# Substitutions in a nanobody against a Toprim domain protein

The target comes from a Toprim domain-containing protein of a Candidatus Woesearchaeota archaeon: MEQLNQLKNLKNDEIIVVEGKNDMRALRKLGIDSSIFLLNNRYKSLVERSESLAKSSRVILLLDTDQKGQELTKQMQNHLKDQGVHVNTKLGKTLLRTAGCRTVESLASVLNKTG

The starting binder is a 123-residue nanobody: QVQLQESGGGLVQAGGSLRLSCAASERISSLHALGWFRQAPGREREFLAQIGRSGRVTYYAESVKDRTTISRDNAKNTVYLEMNNLNADDTGIYFCAASTVIGSSDPKDFEYWGQGTQVTVSS

Co-folded model of the target and the binder:
């Protein structure tokens, strides 16, 4: 699967952004050992979390594609672009669409069953 | 085999600064985000700061972000913590730690730990 291979072969200065630990665990089960930033934090706003990423050369947003996930993706993309960060949203959207699921945490179970 | 080793602790006067170093094995440095925790007597370990593998992504505890800087030198496999304007509440054991994830302050998300270095702030 091309999208999965791209996530496994990210450059050292690229980072995957997921919402929470369950999403990260799903990616680790798929053999993705790339850097992962957890977006979900009770103590920090989205703006503050985007500031942690401000010096990244490229951020891959890999968030759910349901309505809430789409809004979160738009908000994060806007904050990161305002800070001059290169943002990729297509890789994650394509991966979820091709896998036939809307949530990142479901990727491991879906892809391992169909593999 | 030593995977993470802190140095630079000791006695510091209030109002002063500390600069800690943590030498990581090449494998840990190349594969992990590196970070710092501290533990005051009778308290749980407290997250301070974390830096990603490339040195570009940083994550700070809100309580210390205005006076704390984390950095790393990947050629030396070393992470640094600088903290200014110290006070007695900063006394404790400072630990270097490594994780494959950034943005968590939970010690359970850190797979490797150094032995710690004592920092004592005197008046």

The target site has a hydrophobic patch on its strands (Ile15, Ile36, Phe37, Leu38), extended by helical Met24 and Leu53. Charged residues, including Asp13, Lys21, Arg28, Asp33 and Lys44, also line the site. The nanobody meets it mainly through its CDR2 and CDR3 loops. Numbering is sequential along each chain and follows no antibody scheme.

All structures and binding effects here are computed predictions, not laboratory measurements. Each candidate is built from and compared with the reference, the best design so far.

## Arg56→Lys/Ser104→Thr

In CDR2, Arg56 rests against target Asp13 and forms a salt bridge with it. In CDR3, Ser104 grazes target Leu38. Should Arg56→Lys/Ser104→Thr be considered a downgrade from the starting design?

No, it is a predicted upgrade and becomes the reference. Lys56 keeps the salt bridge and lies against target Lys55, while Thr104 makes no lasting contact. Neither substitution is tested alone, so neither can take the credit.

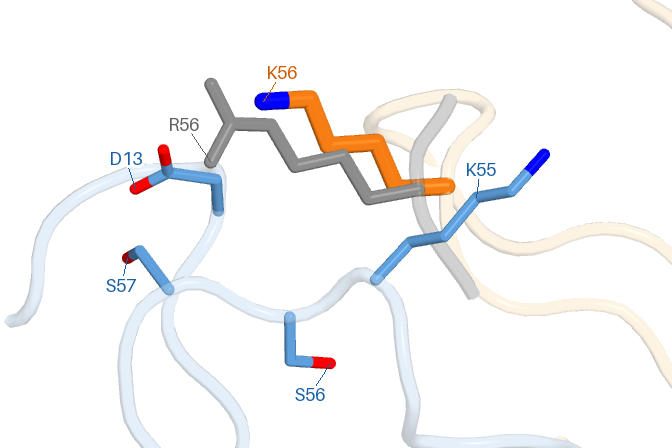
Arg56→Lys near target Asp13 and Lys55, with the old side chain gray, the new one orange and target residues blue. Throughout, dashed lines are the polar contacts of just the one model drawn; the text follows the consensus of the predictions, so the two can differ.

## Gly103→Phe

Gly103 in CDR3 makes a backbone hydrogen bond to target Arg49. With phenylalanine here, would you expect a stronger or weaker binder?

Weaker, by prediction, so glycine stays. The ring meets target Phe37, Arg49 and Leu53, but the binder shifts and its Val57 leaves target Ile15 and Phe37. The new packing seems to come at the expense of the old.

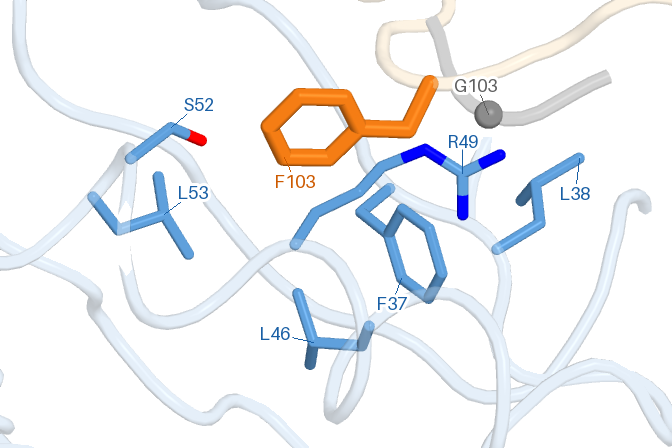
Gly103→Phe among target Phe37, Arg49 and Leu53.

## Ser54→Met

Ser54 in CDR2 sits against target Asn12 and Asp13. Does methionine strengthen the binder's hold?

No, predicted binding gets much weaker, and serine is kept. The candidate cannot be placed reliably on the target, so its contacts are unknown. A long hydrophobic side chain may suit this polar loop poorly.

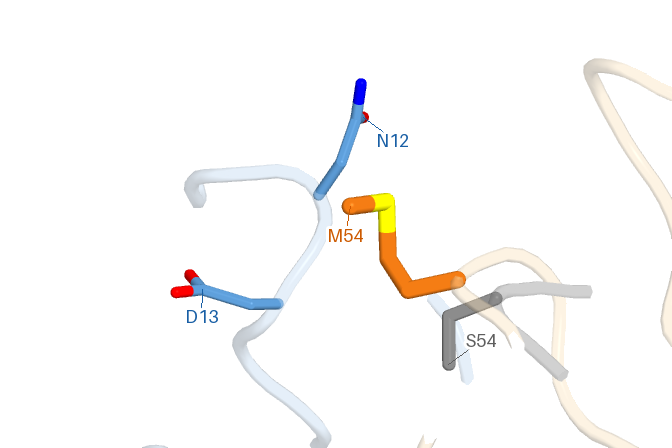
Ser54→Met beside target Asn12 and Asp13.

## Thr58→Lys

Thr58 in CDR2 forms a backbone hydrogen bond with target Ser52. Is lysine here a gain, a loss or neutral for binding?

A large predicted loss, with no dependable binding geometry, so threonine remains. The contact does not explain this, since lysine has the same backbone atoms. Threonine's branched side chain may help keep this segment extended.

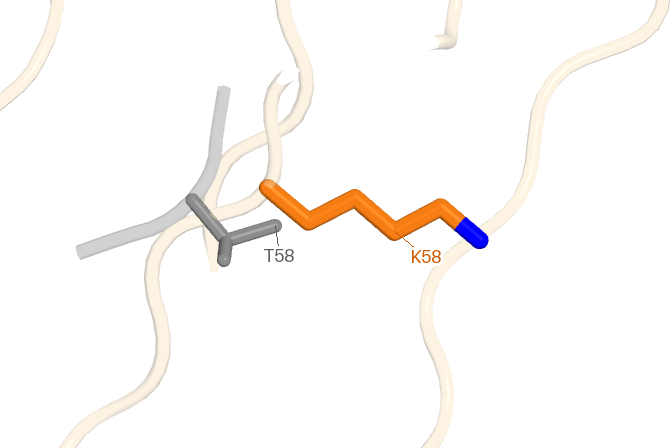
Thr58→Lys, with no target residue near enough to be drawn.

## Arg53→Tyr

Arg53 in CDR2 hydrogen-bonds to target Ser35 and the backbone of target Asp33. Does tyrosine reduce affinity?

Yes, predicted affinity falls sharply, and the binder's placement becomes uncertain. Arginine is retained. A rigid aromatic ring probably cannot reproduce its flexible reach and hydrogen-bond donors.

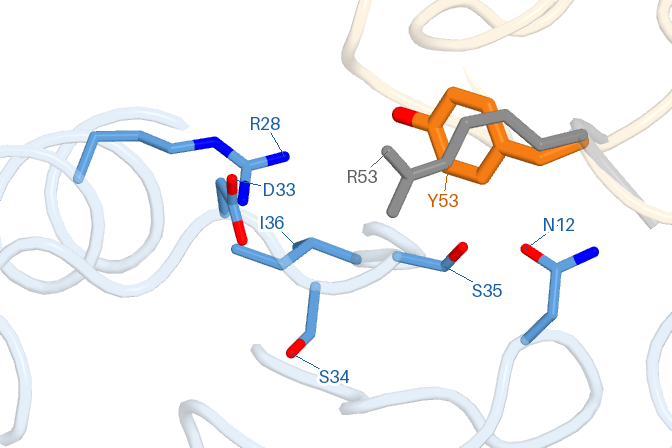
Arg53→Tyr laid onto the reference pose, near target Asn12, Asp33 and Ser35.

## Ile102→Phe/Gly103→Arg

Ile102 in CDR3 pairs backbone to backbone with target Ile36 and Leu38 and leans on target Phe37. Its neighbour Gly103 bonds to target Arg49. Should phenylalanine and arginine at these positions count as a downgrade?

Yes, a severe predicted downgrade, and neither is adopted. No trustworthy complex emerges. The added bulk may disrupt the strand pairing, though this candidate cannot separate the two effects.

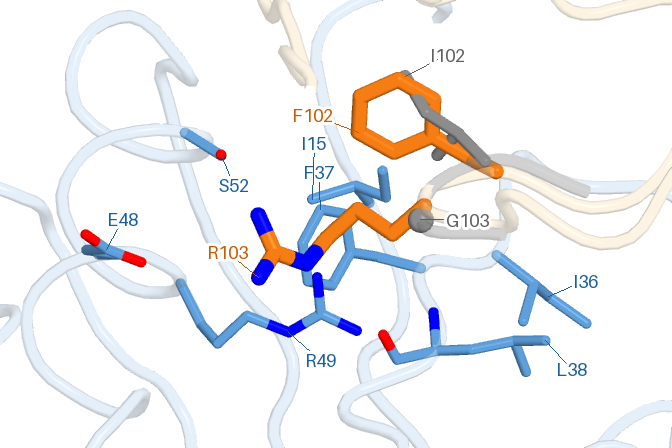
Ile102→Phe/Gly103→Arg laid onto the reference pose, near target Ile36, Phe37, Leu38 and Arg49.

## Gly103→Ala

Alanine adds a methyl group to binder Gly103, whose backbone bonds to target Arg49. Would you call the result a stronger or weaker binder?

Much weaker in the prediction, so the reference stands. Ala103 touches target Phe37, but the Arg49 bond is gone. Because alanine fares worse than phenylalanine, size alone is no explanation; the loop may need a backbone shape that favors glycine.

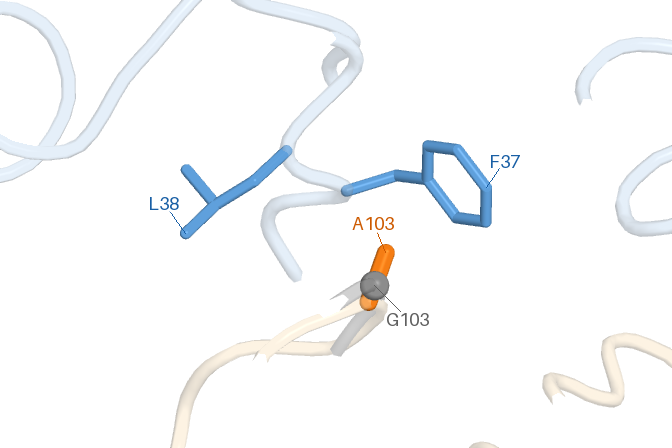
Gly103→Ala beside target Phe37 and Leu38.

## Val57→Leu

Val57 in CDR2 nestles among target Ile15, Phe37 and Leu53. Does leucine tighten the binder's grip?

No, modelled binding is far weaker, with no reliable pose, and valine stays. Both residues are hydrophobic, which suggests that shape matters: leucine is longer and branches farther from the backbone.

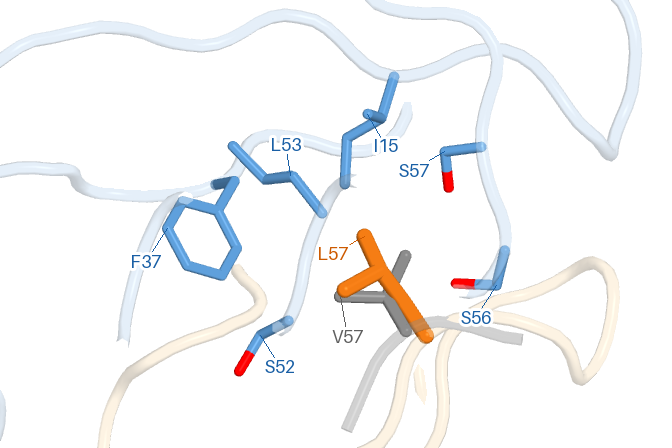
Val57→Leu among target Ile15, Phe37 and Leu53.

## Gly103→Asp

Aspartate puts a negative charge where binder Gly103 bonds to target Arg49. Would you label this a gain, a loss or neutral?

A large computed loss, and it is dropped. Asp103 contacts target Phe37 and hydrogen-bonds to target Ser52 instead of Arg49. The binder shifts, again pulling its Val57 off target Ile15 and Phe37, which the new bond apparently cannot offset.

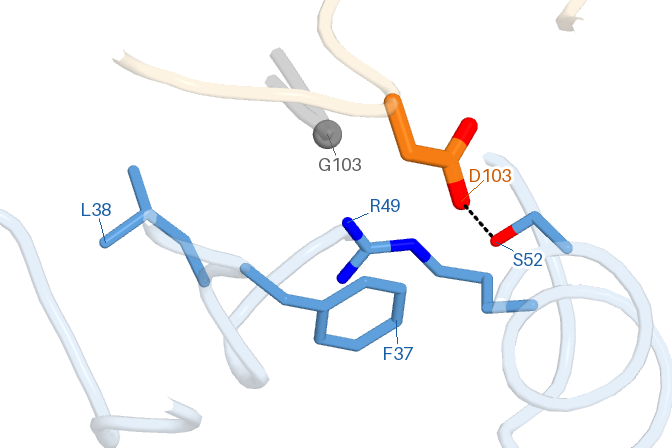
Gly103→Asp near target Phe37, Arg49 and Ser52.

## Thr100→Asp

Thr100 in CDR3 makes a backbone hydrogen bond to target Arg28. Does aspartate lower affinity?

No, predicted affinity rises, and this candidate becomes the reference. Asp100 keeps the bond and also touches target Met24. In CDR1, His32 now lies against target Arg28 and Asp33 and hydrogen-bonds to the latter, although binder Arg53 loses its bond to target Ser35. The broader contact may explain the gain. A negative charge near Arg28 could also help, but no salt bridge appears in this candidate.

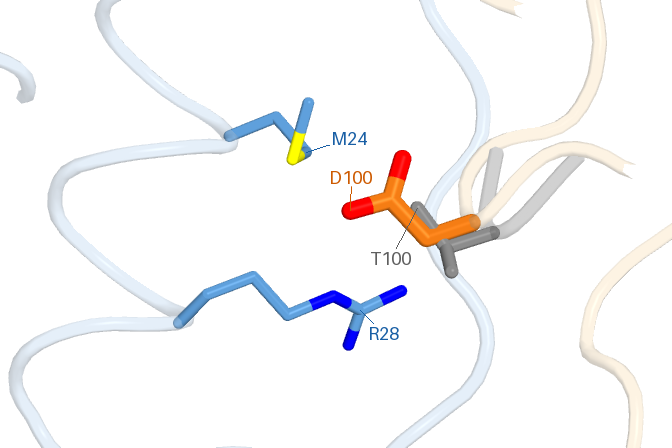
Thr100→Asp beside target Met24 and Arg28.

## Gly103→Asp/Ser105→Gly

In CDR3, Gly103 bonds to target Arg49, and Ser105 brushes target Asn41 and Tyr43. Is aspartate at 103 with glycine at 105 a downgrade from the reference?

Yes, a steep predicted downgrade, and both are discarded. Asp103 meets target Phe37 and forms a salt bridge with target Lys44, while Gly105 has no stable contact. Binder Arg53 gains a salt bridge to target Asp33, but binder Val57, Thr58 and Tyr59 lose their respective contacts with target Leu53, Ser52 and Asn41. The new charge pairs seem a poor trade for these losses.

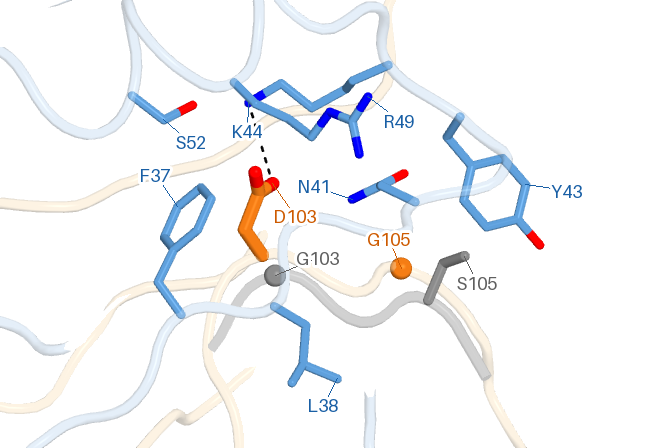
Gly103→Asp/Ser105→Gly near target Phe37, Asn41, Tyr43 and Lys44.

## Ile102→Met

Binder Ile102 lies against target Phe37 and shares backbone hydrogen bonds with target Ile36 and Leu38. Would methionine make a stronger or weaker binder?

Stronger, as modelled, and it is carried into the reference. Met102 has the same partners, so the contacts do not explain the gain. Its flexible, unbranched side chain may fit the hydrophobic surface more comfortably.

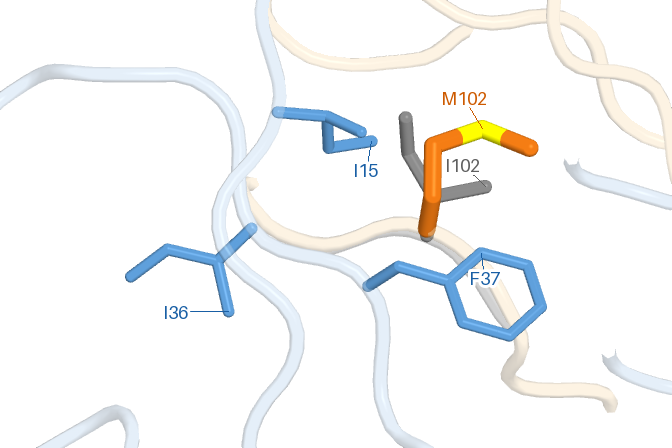
Ile102→Met beside target Ile15, Ile36 and Phe37.

## Thr104→Tyr

Thr104 in CDR3 only skims target Leu38. Does tyrosine strengthen binding?

No, predicted binding weakens greatly, and threonine stays. Tyr104 presses against target Lys21 and Leu38. Binder Asp106 loses its salt bridge to Lys21, and binder Asp109 its packing there, although binder Asp100 gains a salt bridge to target Arg28. The ring probably crowds the arrangement around Lys21.

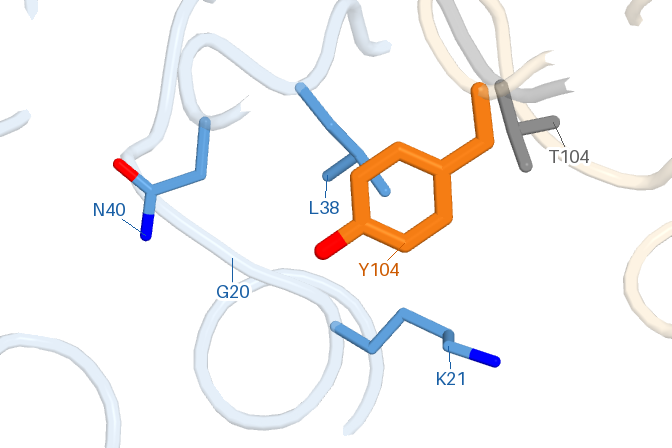
Thr104→Tyr near target Lys21 and Leu38.

## Thr104→Val

Valine swaps a hydroxyl for a methyl group at binder Thr104, on the edge of target Leu38. Is that a gain, a loss or neutral?

About neutral in the prediction, so the reference is unchanged. Val104 settles against Leu38, perhaps offsetting the loss of binder Tyr60's backbone bond to target Lys44 and binder Asp106's salt bridge to target Lys21. Losing that bridge is therefore unlikely to explain the tyrosine result by itself.

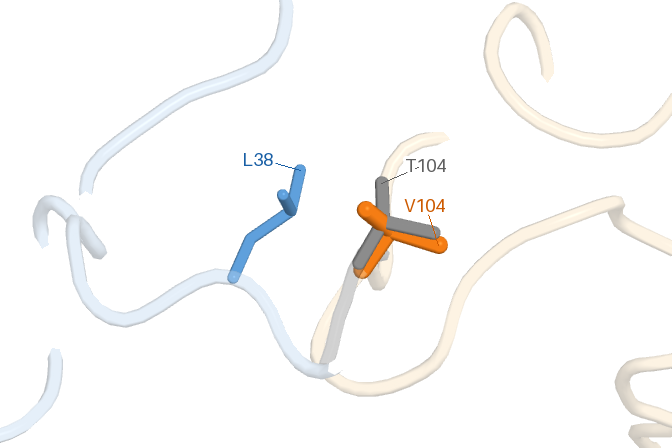
Thr104→Val beside target Leu38.

## Tyr59→Phe

Tyr59 in CDR2 hydrogen-bonds to target Asn41 and lies along target Lys44. Does phenylalanine, which lacks the hydroxyl, reduce affinity?

No, predicted affinity seems steady, and the reference keeps tyrosine. Phe59 still contacts Lys44, binder Ser105 now bonds to Asn41, and binder Arg53 gains a salt bridge to target Asp33. The hydroxyl appears dispensable, possibly because these contacts compensate.

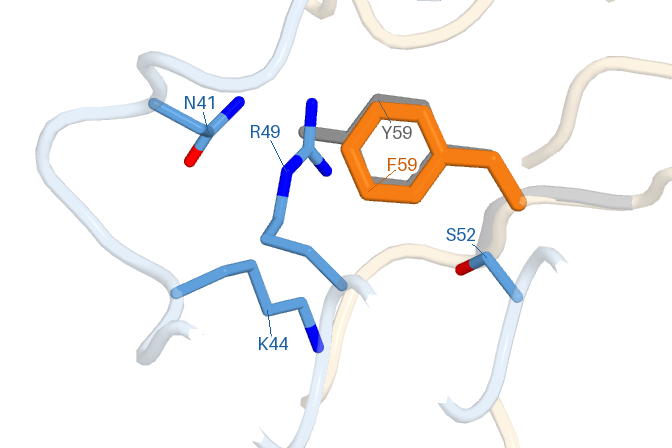
Tyr59→Phe near target Asn41 and Lys44.

## Gly103→Arg

Arginine alone now replaces binder Gly103, the hydrogen-bond partner of target Arg49. Should this candidate be considered a downgrade?

Yes, a large predicted downgrade, with no credible placement on the target, so glycine remains. Repulsion from Arg49 could contribute, but neutral and acidic replacements also lose, pointing to a need for glycine itself.

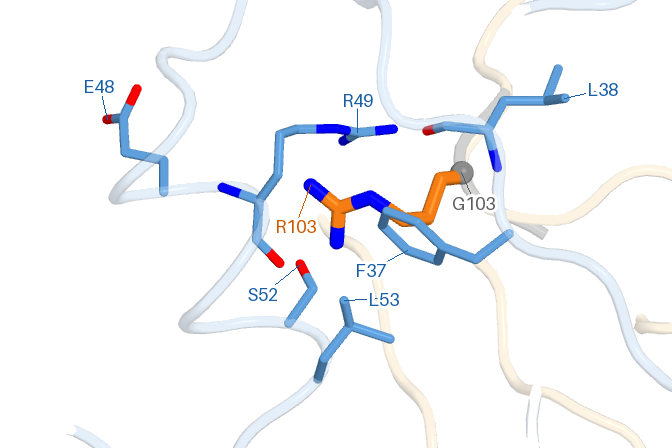
Gly103→Arg laid onto the reference pose, near target Phe37, Glu48 and Arg49.

## What the target wants from a binder

The best design carries Arg56→Lys/Thr100→Asp/Ile102→Met/Ser104→Thr and is predicted to bind far better than the start: QVQLQESGGGLVQAGGSLRLSCAASERISSLHALGWFRQAPGREREFLAQIGRSGKVTYYAESVKDRTTISRDNAKNTVYLEMNNLNADDTGIYFCAASDVMGTSDPKDFEYWGQGTQVTVSS

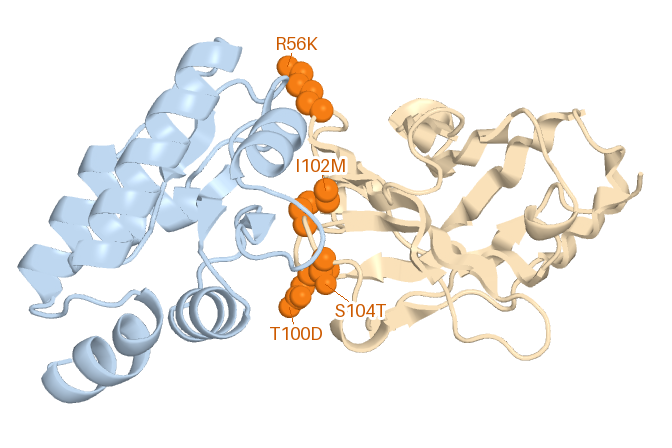
The final complex, with the target pale blue, the binder pale orange and side chains that differ from the start as orange spheres.

The predictions favor a binder that pairs its CDR3 backbone with target Ile36 and Leu38 and covers the hydrophobic patch with Val57, Val101 and Met102. On the binder, methionine is preferred to isoleucine at 102, valine to leucine at 57, and glycine to every alternative tried at 103.

Around that core, they favor binder Asp100 near target Met24 and Arg28, and retaining Arg53, Ser54 and Thr58 in CDR2. Binder Asp106 and Asp109 pair with target Lys21, though neither is varied. Binder position 59 accepts tyrosine or phenylalanine, and 104 accepts threonine or valine. Lys56 is supported only as part of a pair with Thr104.

The predictions disfavor adding a side chain at binder position 103, longer ones at 54, 57 and 58, and tyrosine at 53 or 104. They suggest judging each new contact by what it displaces elsewhere in the interface.